# Reading an Antibody Interface on an ABM Domain-Containing Protein

The antibody Fv covered a mostly helical surface of its target, an ABM domain-containing protein. Acidic side chains and lysines lay beside a hydrophobic patch of leucine and phenylalanines, with a loop and a strand completing the site.

Target sequence: MAVKAYLEITMQIPAENRKAAAKVYSDYRKPFLETIPGAESKALLVRDEDVQVLHGFDSIEHAEDYLKSEMFTKHVFPCLKPTWTADPEVRIFSVVG

Starting Fv: VH: EVQLVQSGAEVKKPGSSVKVSCKASGGTDNPYLVSWVRQAPGQGLEWMGGIFVLINLKNYAQKFQGRVTITADESTSTAYMELSSLRSEDTAVYYCARTDYETPDNEITSWGQGTLVTVSS VL: NFMLTQPHSVSESPGKTVTISCTRSSGDIGKRNLYWYQQRPGSAPTTVIYRHDERPSGVPDRFSGSIDSSSNSASLTISGLKTEDEADYYCQSYESFLSDAVFGGGTKLTVL

Computed backbone of the complex, before any changes:
């Protein structure tokens, strides 16, 4: 399937918390790809300034549904919340090219 | 079943601000979205903006960008909408609506009773 | 941005069936959730259809929603009309569930 939408969750995570955040990412990467409708890809992106999880979906609707899902709302988000210092930036993009 | 109670009617002068509250009771642990919708006298419904509370994700209608601020306090189950630089055309009933998602496909929406805001000199 | 266009008014007799249309100006109406709200005079709106054709608990099954991709429109159909159905009806859709939500202009239903 082609990726038609990206969900970007960008987080301000200080260096001392990055190992814990990376563990949440790796614990849920395979379950995300296997069980979340429309999930096509998942990547952890790191800069000195911030950390981003980049999610590829086959549609904008499926990206939005993930934000409402039990996996995100009851597991991923609560486990990541202790690691950041500010509310995450959440953006959804359509793929045009 | 979520029940929403909004703050009382307000009379405001042009140029001032109003902050309307929307308190929920009977809610669950489900993720939810709070939307703000207004209705001027004799007019239709107009979306102002909303907040997906868990992640504090906010969006505002372009018409209100820069004048509207939507916030939520999870500890009191209360959402707020503040509209600044009020004009006479902002006279309307302001509604909150809360959509709880049991699953992505199964949603339950409750509406507040409305708050009349009158802007006059 | 897009617009949702509804007829200003419709009327029909008790016991009959009425259909209220909602036409989307751009973007595929079937690709985004669409909602229908009922508002009786002096009251807050209530949801009668969500996700195109789903009824909330407590909404009678004589209310139904549908979409027609060829005309890029949605319809609210009310069968077995009752005088209590006399209200304003609004459709609503969006580009995403958090942004660019738009209401139709509303349709006054008169039950004669």
């Amino acid at each position: 399937m082609a990726v038609k939408a990206y969900l970007e969750i960008t987080m301000q995570i200080p260096a001392e918390n990055r190992k814990a955040a990376a563990k949440v990412y790796s614990d849920y990467r395979k379950p995300f790809l296997e069980t979340i409708p429309g999930a096509e890809s998942k990547a952890l992106l790191v800069r000195d300034e911030d950390v981003q999880v980049l999610h590829g979906f086959d549609s904008i609707e499926h990206a939005e549904d993930y934000l409402k899902s039990e996996m995100f709302t009851k597991h991923v988000f609560p486990c990541l919340k202790p690691t950041w210092t500010a509310d995450p930036e959440v953006r959804i993009f359509s793929v045009v090219g | 079943e979520v029940q929403l109670v909004q703050s009382g009617a307000e009379v405001k002068k042009p140029g001032s601000s109003v902050k309307v509250s929307c308190k929920a009771s009977g809610g669950t642990d489900n993720p939810y979205l709070v939307s703000w919708v207004r209705q001027a006298p004799g007019q239709g419904l107009e979306w102002m903006g909303g907040i997906f509370v868990l992640i504090n994700l906010k969006n505002y209608a372009q018409k209100f960008q820069g004048r509207v601020t939507i916030t939520a306090d999870e500890s009191t189950s209360t959402a707020y909408m503040e509209l600044s630089s009020l004009r006479s055309e902002d006279t309307a009933v302001y509604y909150c609506a809360r959509t709880d998602y049991e699953t992505p496909d199964n949603e339950i929406t409750s509406w507040g009773q409305g708050t009349l805001v009158t802007v006059s000199s | 941005n897009f617009m949702l266009t509804q007829p200003h008014s419709v009327s029909e007799s008790p016991g009959k069936t009425v259909t209220i249309s909602c036409t989307r100006s751009s973007g595929d109406i079937g690709k985004r959730n669409l909602y229908w709200y009922q508002q009786r005079p002096g009251s807050a709106p209530t949801t009668v259809i969500y996700r195109h054709d789903e009824r909330p608990s407590g909404v009678p099954d004589r209310f139904s929603g549908s979409i027609d991709s060829s005309s890029n429109s949605a319809s609210l159909t009310i069968s077995g009309l009752k005088t209590e159905d006399e209200a304003d009806y609004y459709c609503q859709s969006y580009e995403s569930f958090l942004s660019d939500a738009v209401f139709g202009g509303g349709t006054k239903l008169t039950v004669l």

Every structure and outcome described here came from computed predictions, and no affinity was measured. Residues are numbered sequentially along each chain, and "the parent" means the best design at that point.

At the start, heavy-chain CDR-H2 covered target Leu67, Phe72, Phe77 and Val90 and hydrogen-bonded to target Asp87. CDR-H1 reached target Lys68, Thr73 and Lys74, while CDR-H3 and light-chain CDR-L3 gathered around target Glu64, Asp65 and Lys68.

## 1. Heavy-chain F52Y and light-chain E95D

With heavy-chain F52Y and light-chain E95D, the design ranked far worse than the parent. Heavy-chain Phe52 in CDR-H2 had rested against target Leu67, and light-chain Glu95 in CDR-L3 had grazed target Glu64. Both swaps were conservative, adding a hydroxyl and shortening an acid, yet no reliable complex emerged to explain the loss. Neither was kept.

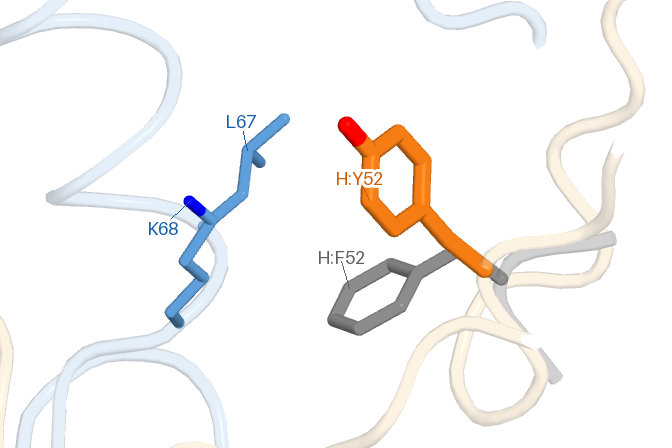
Heavy-chain F52Y is shown with the old side chain in gray, the new one in orange, and target Leu67 and Lys68 in blue. Each close-up shows one of several predicted models, with close polar atoms joined by dashes; the text counts only contacts that most of the models share.

## 2. Heavy-chain L54I and N106G

Heavy-chain L54I and N106G were predicted to diminish binding sharply, and the parent stayed. Leu54 in CDR-H2 had lain against target Thr73 and Phe77, whereas Asn106 in CDR-H3 had no consistent target partner. Glycine can loosen a loop, so an indirect effect was plausible, but the antibody's placement was too uncertain to assign a cause.

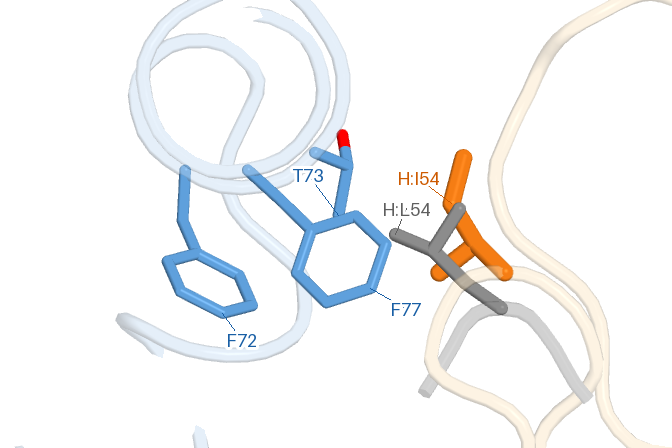
Heavy-chain L54I is shown beside target Phe72, Thr73 and Phe77.

## 3. Heavy-chain Y101F and light-chain F97Y

After heavy-chain Y101F and light-chain F97Y, the modelled interaction became much weaker. Both original rings, in CDR-H3 and CDR-L3, had pressed against target Lys68. Light-chain Phe97 had also met target Glu64 through packing and a backbone hydrogen bond. The swaps removed a hydroxyl from one ring and added one to the other, and no dependable pose remained. Preserving aromatic character was not enough, and the pair was dropped.

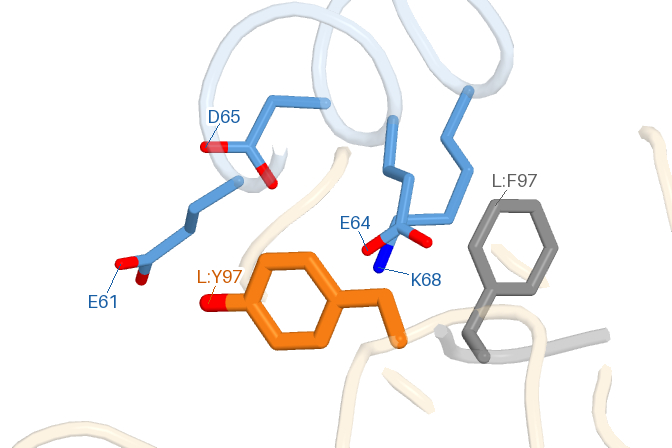
Light-chain F97Y is shown with target Glu61, Glu64, Asp65 and Lys68.

## 4. Heavy-chain Y101W and P104D

The design carrying heavy-chain Y101W and P104D scored far below the parent and was discarded. In CDR-H3, Tyr101 had contacted target Lys68, and Pro104 had fitted against target Asp65 and Lys68. Tryptophan needs more room, while aspartate gives up proline's rigidity and could repel target Asp65. Either might have mattered, but the new complex could not be modelled with confidence.

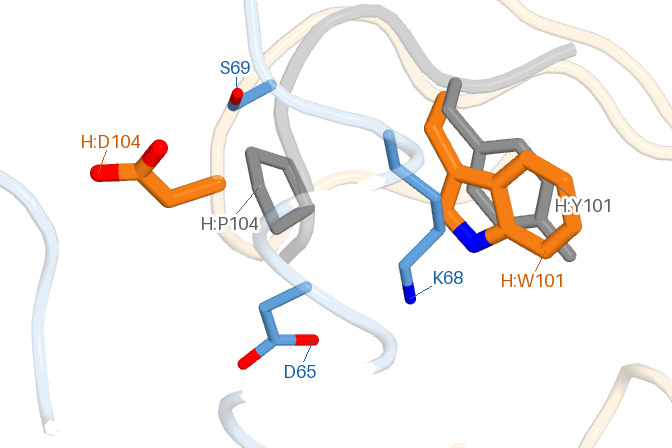
Heavy-chain P104D and Y101W are shown near target Asp65, Lys68 and Ser69.

## 5. Heavy-chain L54I and D105Y

Combining heavy-chain L54I with D105Y left the ranking about the same, so the parent was retained. Ile54 preserved the packing against target Thr73 and Phe77. In CDR-H3, Asp105 had placed a negative charge near target Asp65, whereas Tyr105 lay against that residue and hydrogen-bonded to it. This apparently better chemistry brought no net gain. The tolerance of Ile54 here suggested, without proving, that N106G had contributed to the loss in design 2.

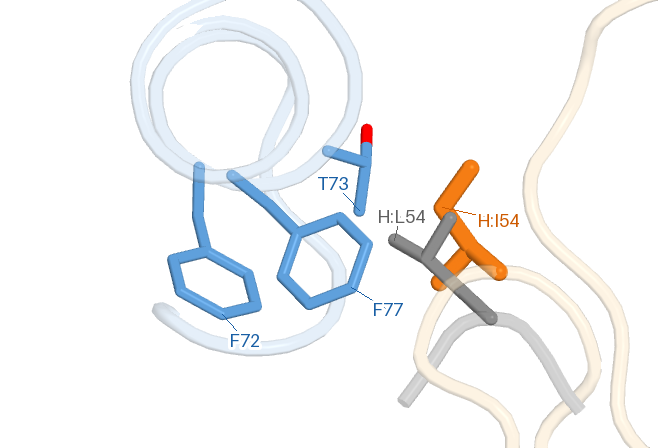
Heavy-chain L54I appears with target Phe72, Thr73 and Phe77.

## 6. Light-chain R51H and S96L

Light-chain R51H with S96L scored roughly level with the parent. Position 51 in CDR-L2 made no lasting target contact with either side chain. In CDR-L3, Ser96 had skimmed target Glu64, and the larger Leu96 reached target Ile60. That hydrophobic contact did not translate into an advantage, and neither swap was carried forward.

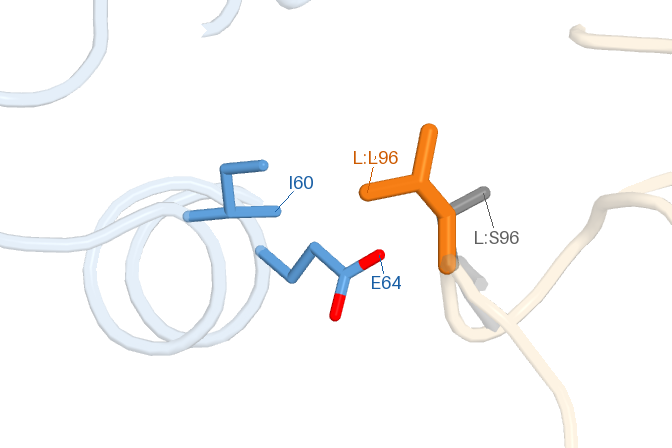
Light-chain S96L is shown beside target Ile60 and Glu64.

## 7. Heavy-chain P104W and light-chain R32Y

Heavy-chain P104W plus light-chain R32Y badly underperformed the parent in silico and was set aside. The compact heavy-chain Pro104 had sat against target Asp65 and Lys68, while light-chain Arg32 in CDR-L1 had only brushed target Ile60. Bulky rings may have crowded the helix, or the lost positive charge may have mattered near its acids. No trustworthy pose was available to distinguish these possibilities.

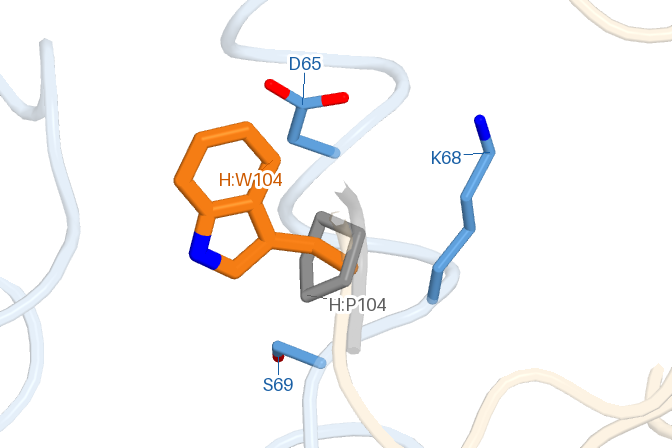
Heavy-chain P104W is shown with target Asp65, Lys68 and Ser69.

## 8. Heavy-chain Y101E and light-chain S96W

The swaps heavy-chain Y101E and light-chain S96W ranked worse, leaving the parent in place. Heavy-chain Tyr101 had leaned on target Lys68, and light-chain Ser96 had scarcely reached target Glu64. Glutamate could in principle pair with lysine, but it lacks a broad packing face, and tryptophan is far larger than serine. The model settled on no convincing arrangement, so the separate effects remained unknown.

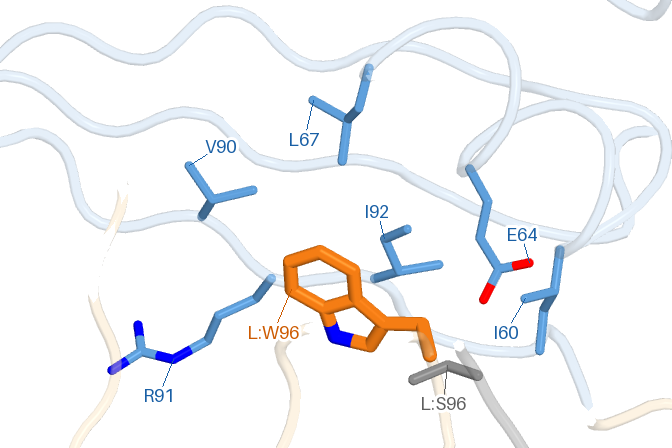
Light-chain S96W is shown with target Ile60, Glu64, Leu67, Val90, Arg91 and Ile92.

## 9. Heavy-chain Y101Q

On its own, heavy-chain Y101Q was predicted to diminish binding greatly. Replacing the ring beside target Lys68 with a flexible amide left no reliable pose, and the swap was rejected. Here the loss could be traced to one position. Tyrosine probably supported the lysine's hydrocarbon stem, although the losses with phenylalanine and tryptophan, each accompanied by another swap, hinted that its exact shape and hydroxyl also mattered.

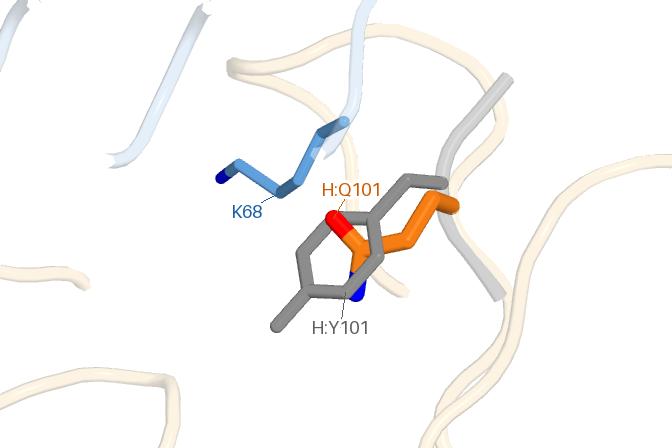
Heavy-chain Y101Q is shown next to target Lys68.

## 10. Heavy-chain P31H and D105N

Heavy-chain P31H together with D105N scored far below the parent and was not retained. Pro31 in CDR-H1 had nestled against target Lys68 and Thr73. Neutralizing Asp105 should have eased repulsion from target Asp65, making the loss of proline the likelier cause. This remained an inference, because the swaps came together and the resulting complex was poorly defined.

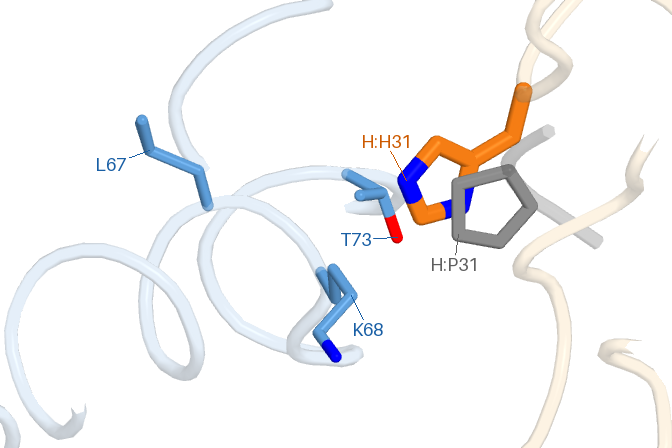
Heavy-chain P31H is shown among target Leu67, Lys68 and Thr73.

## 11. Heavy-chain I55L

With heavy-chain I55L, the modelled interaction grew stronger, and this design became the parent. Both side chains at this CDR-H2 position contacted target Phe72, Phe77 and Val90. Leucine has the same size as isoleucine but branches farther from the backbone. Since the partners were unchanged, a more comfortable fit to the hydrophobic patch was a reasonable interpretation.

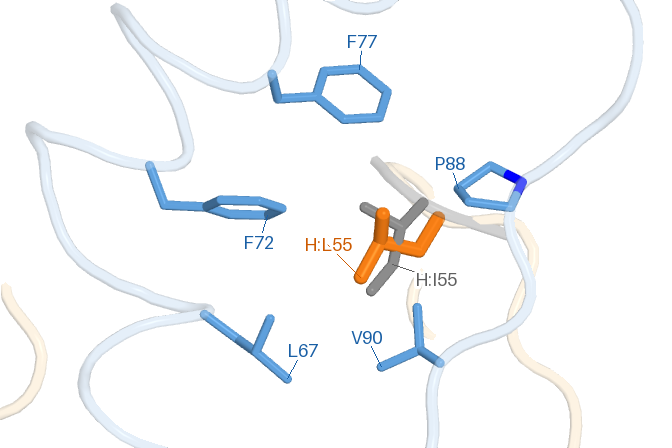
Heavy-chain I55L is shown with target Leu67, Phe72, Phe77, Pro88 and Val90.

## 12. Heavy-chain F52Y and light-chain E95D

Applied to the new parent, heavy-chain F52Y and light-chain E95D ranked better, and both were kept. Heavy-chain Phe52 had only grazed target Leu67 in this parent, but Tyr52 hydrogen-bonded to its backbone. Light-chain position 95 stayed in marginal contact with target Glu64. Meanwhile, heavy-chain Asn56 gained packing against target Asp87, and heavy-chain Leu55 lost its contact with target Val90.

The same pair had fared very poorly in design 1, and the only difference was heavy-chain I55L. Perhaps leucine let CDR-H2 sit where the new hydroxyl could find a partner. The value of these swaps depended on their surroundings.

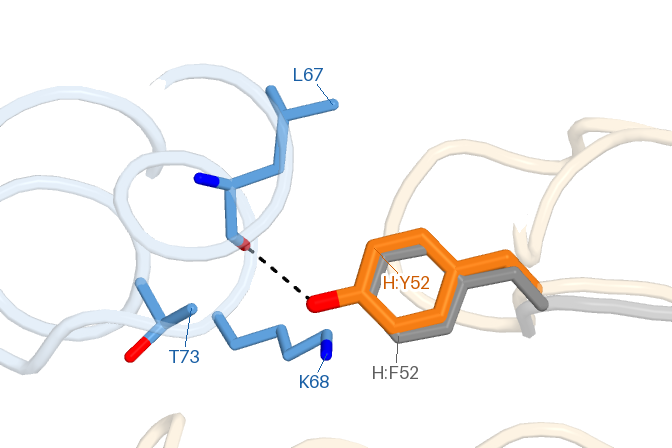
Heavy-chain F52Y is shown beside target Leu67, Lys68 and Thr73.

## 13. Light-chain D28S and Y94L

Light-chain D28S and Y94L were predicted to boost binding and passed into the parent. Neither position, in CDR-L1 and CDR-L3 respectively, consistently touched the target before or after. However, light-chain Arg32 now lay against target Glu61 and formed a salt bridge with target Asp65. Removing a nearby acid or reshaping the adjacent loop may have repositioned the arginine, though neither swap could be credited alone.

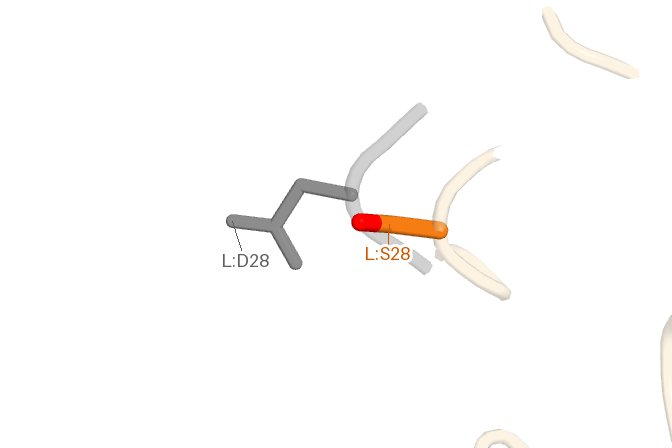
Light-chain D28S is shown, with no target residue close enough to be drawn.

## 14. Heavy-chain D105L and light-chain K31R

The design with heavy-chain D105L and light-chain K31R outperformed the parent in silico and replaced it. Heavy-chain Leu105 made only glancing contact with target Asp65, but the like charge beside that acid was gone. Light-chain position 31 in CDR-L1 still had no steady target partner. Relief of repulsion was a plausible contributor, although removing the same charge had not been sufficient in designs 5 and 10, which had different accompanying swaps and an earlier parent.

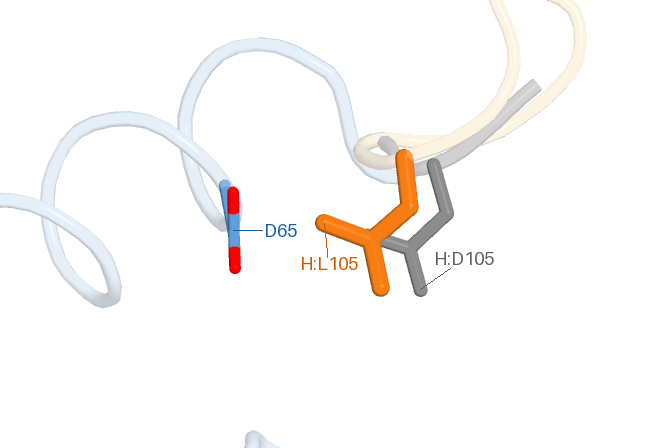
Heavy-chain D105L is shown next to target Asp65.

## 15. Heavy-chain Y52W and N56K

Heavy-chain Y52W and N56K made the modelled interaction much weaker, so the parent stood. Trp52 lay against target Leu67 and Lys68 but lacked tyrosine's hydrogen bond to the backbone. Lys56 contacted target Asp87 and Glu89, with its hydrogen bond now going to the backbone of Asp87.

The antibody also shifted. Heavy-chain Asn30, Pro31 and Leu55 picked up target Thr73, Phe77 and Leu67, respectively. In exchange, heavy-chain Pro31 and Leu54 left target Thr73, and heavy-chain Asp29 lost its backbone hydrogen bond to target Lys74. The larger side chains apparently displaced a fit that the new contacts could not replace.

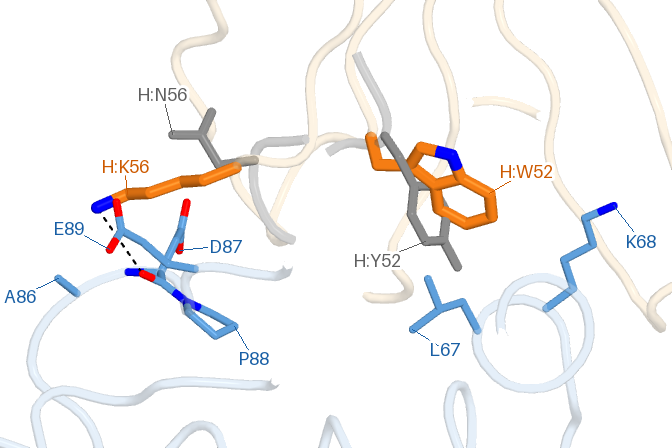
Heavy-chain N56K and Y52W are shown near target Leu67, Lys68, Asp87 and Glu89, with the old binder laid onto the new pose.

## 16. Heavy-chain P31D and N56H

With heavy-chain P31D and N56H, the design ranked far worse and was dropped. Asp31 lost proline's contact with target Thr73, and His56 merely brushed target Asp87, where asparagine had packed and hydrogen-bonded.

As the pose moved, heavy-chain Leu55 met target Thr73, and target Glu64 gained a salt bridge with light-chain Arg32 and packing from light-chain Ser96. However, the hydrogen bonds from heavy-chain Asp29 to target Lys74 and heavy-chain Tyr52 to target Leu67 disappeared, as did the contact of heavy-chain Leu54 with target Phe77. One or both original residues probably helped keep the heavy-chain loops aligned.

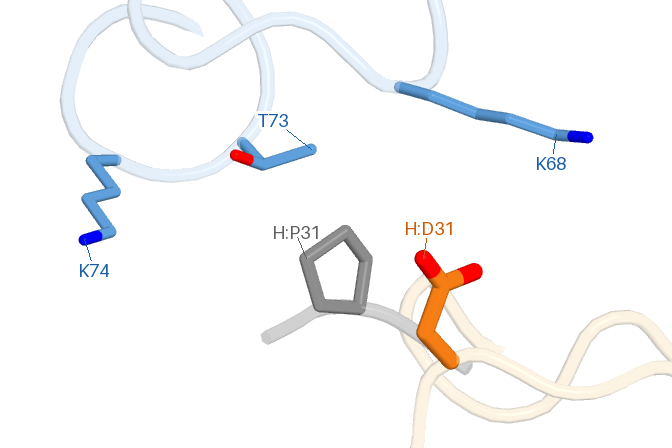
Heavy-chain P31D is shown with target Lys68, Thr73 and Lys74.

## 17. Heavy-chain N106V and T109V

Heavy-chain N106V and T109V left predicted binding essentially unchanged. Neither CDR-H3 position engaged the target steadily before or after, so the added hydrophobic surface presumably had nothing on the target to cover. The parent was retained.

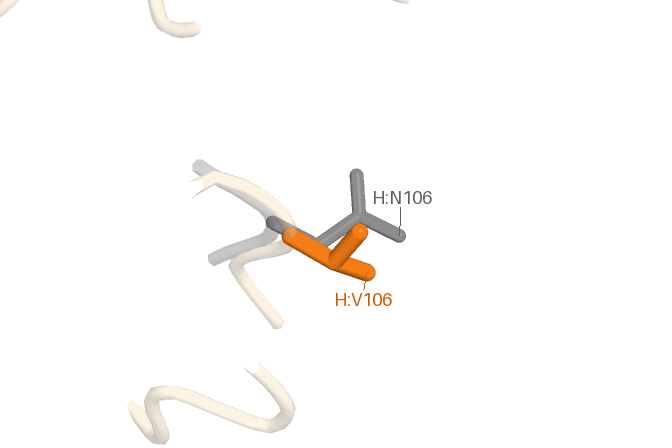
Heavy-chain N106V is shown, with no target residue near enough to appear.

## The resulting design and what this target favored

Design 14 was the best overall and ranked far better than the start. It carried heavy-chain F52Y, I55L and D105L, and light-chain D28S, K31R, Y94L and E95D.

Final Fv: VH: EVQLVQSGAEVKKPGSSVKVSCKASGGTDNPYLVSWVRQAPGQGLEWMGGIYVLLNLKNYAQKFQGRVTITADESTSTAYMELSSLRSEDTAVYYCARTDYETPLNEITSWGQGTLVTVSS VL: NFMLTQPHSVSESPGKTVTISCTRSSGSIGRRNLYWYQQRPGSAPTTVIYRHDERPSGVPDRFSGSIDSSSNSASLTISGLKTEDEADYYCQSLDSFLSDAVFGGGTKLTVL

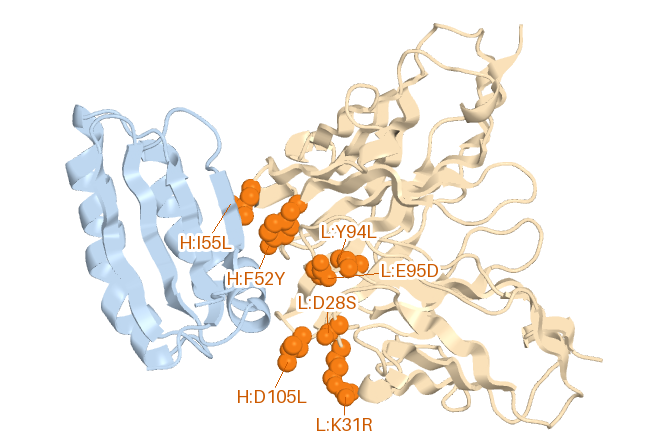
The whole final complex is shown with the target in pale blue, the binder in pale orange, and side chains that differ from the start as orange spheres.

On the hydrophobic patch, the predictions favored medium-sized aliphatic side chains from CDR-H2. In the confidently modelled final interface, heavy-chain Leu54 covered target Thr73 and Phe77, heavy-chain Leu55 covered target Phe72 and Phe77, and heavy-chain Leu57 met target Val90. Hydrogen bonds framed this packing, from heavy-chain Asp29 to target Lys74, heavy-chain Asn56 to target Asp87, and heavy-chain Tyr52 to the backbone of target Leu67. The pair of swaps introducing that tyrosine helped only with heavy-chain Leu55 present.

Around target Lys68, the predictions favored retaining the rings of heavy-chain Tyr101 and Pro104 and light-chain Phe97, with heavy-chain Pro31 against nearby target Thr73. The acidic stretch appeared to suit positive or neutral partners: light-chain Arg32 at target Glu61 and Asp65, light-chain Ser96 hydrogen-bonding to target Glu64, and an uncharged residue at heavy-chain position 105.

The predictions argued most directly against replacing heavy-chain Tyr101. Paired swaps also counselled against disturbing heavy-chain Pro31, Asn56 or Pro104 or light-chain Phe97, or enlarging heavy-chain position 52 to tryptophan. Overall, they favored modest changes in shape at the interface and less negative charge around it, while extra contacts alone did not ensure stronger predicted binding.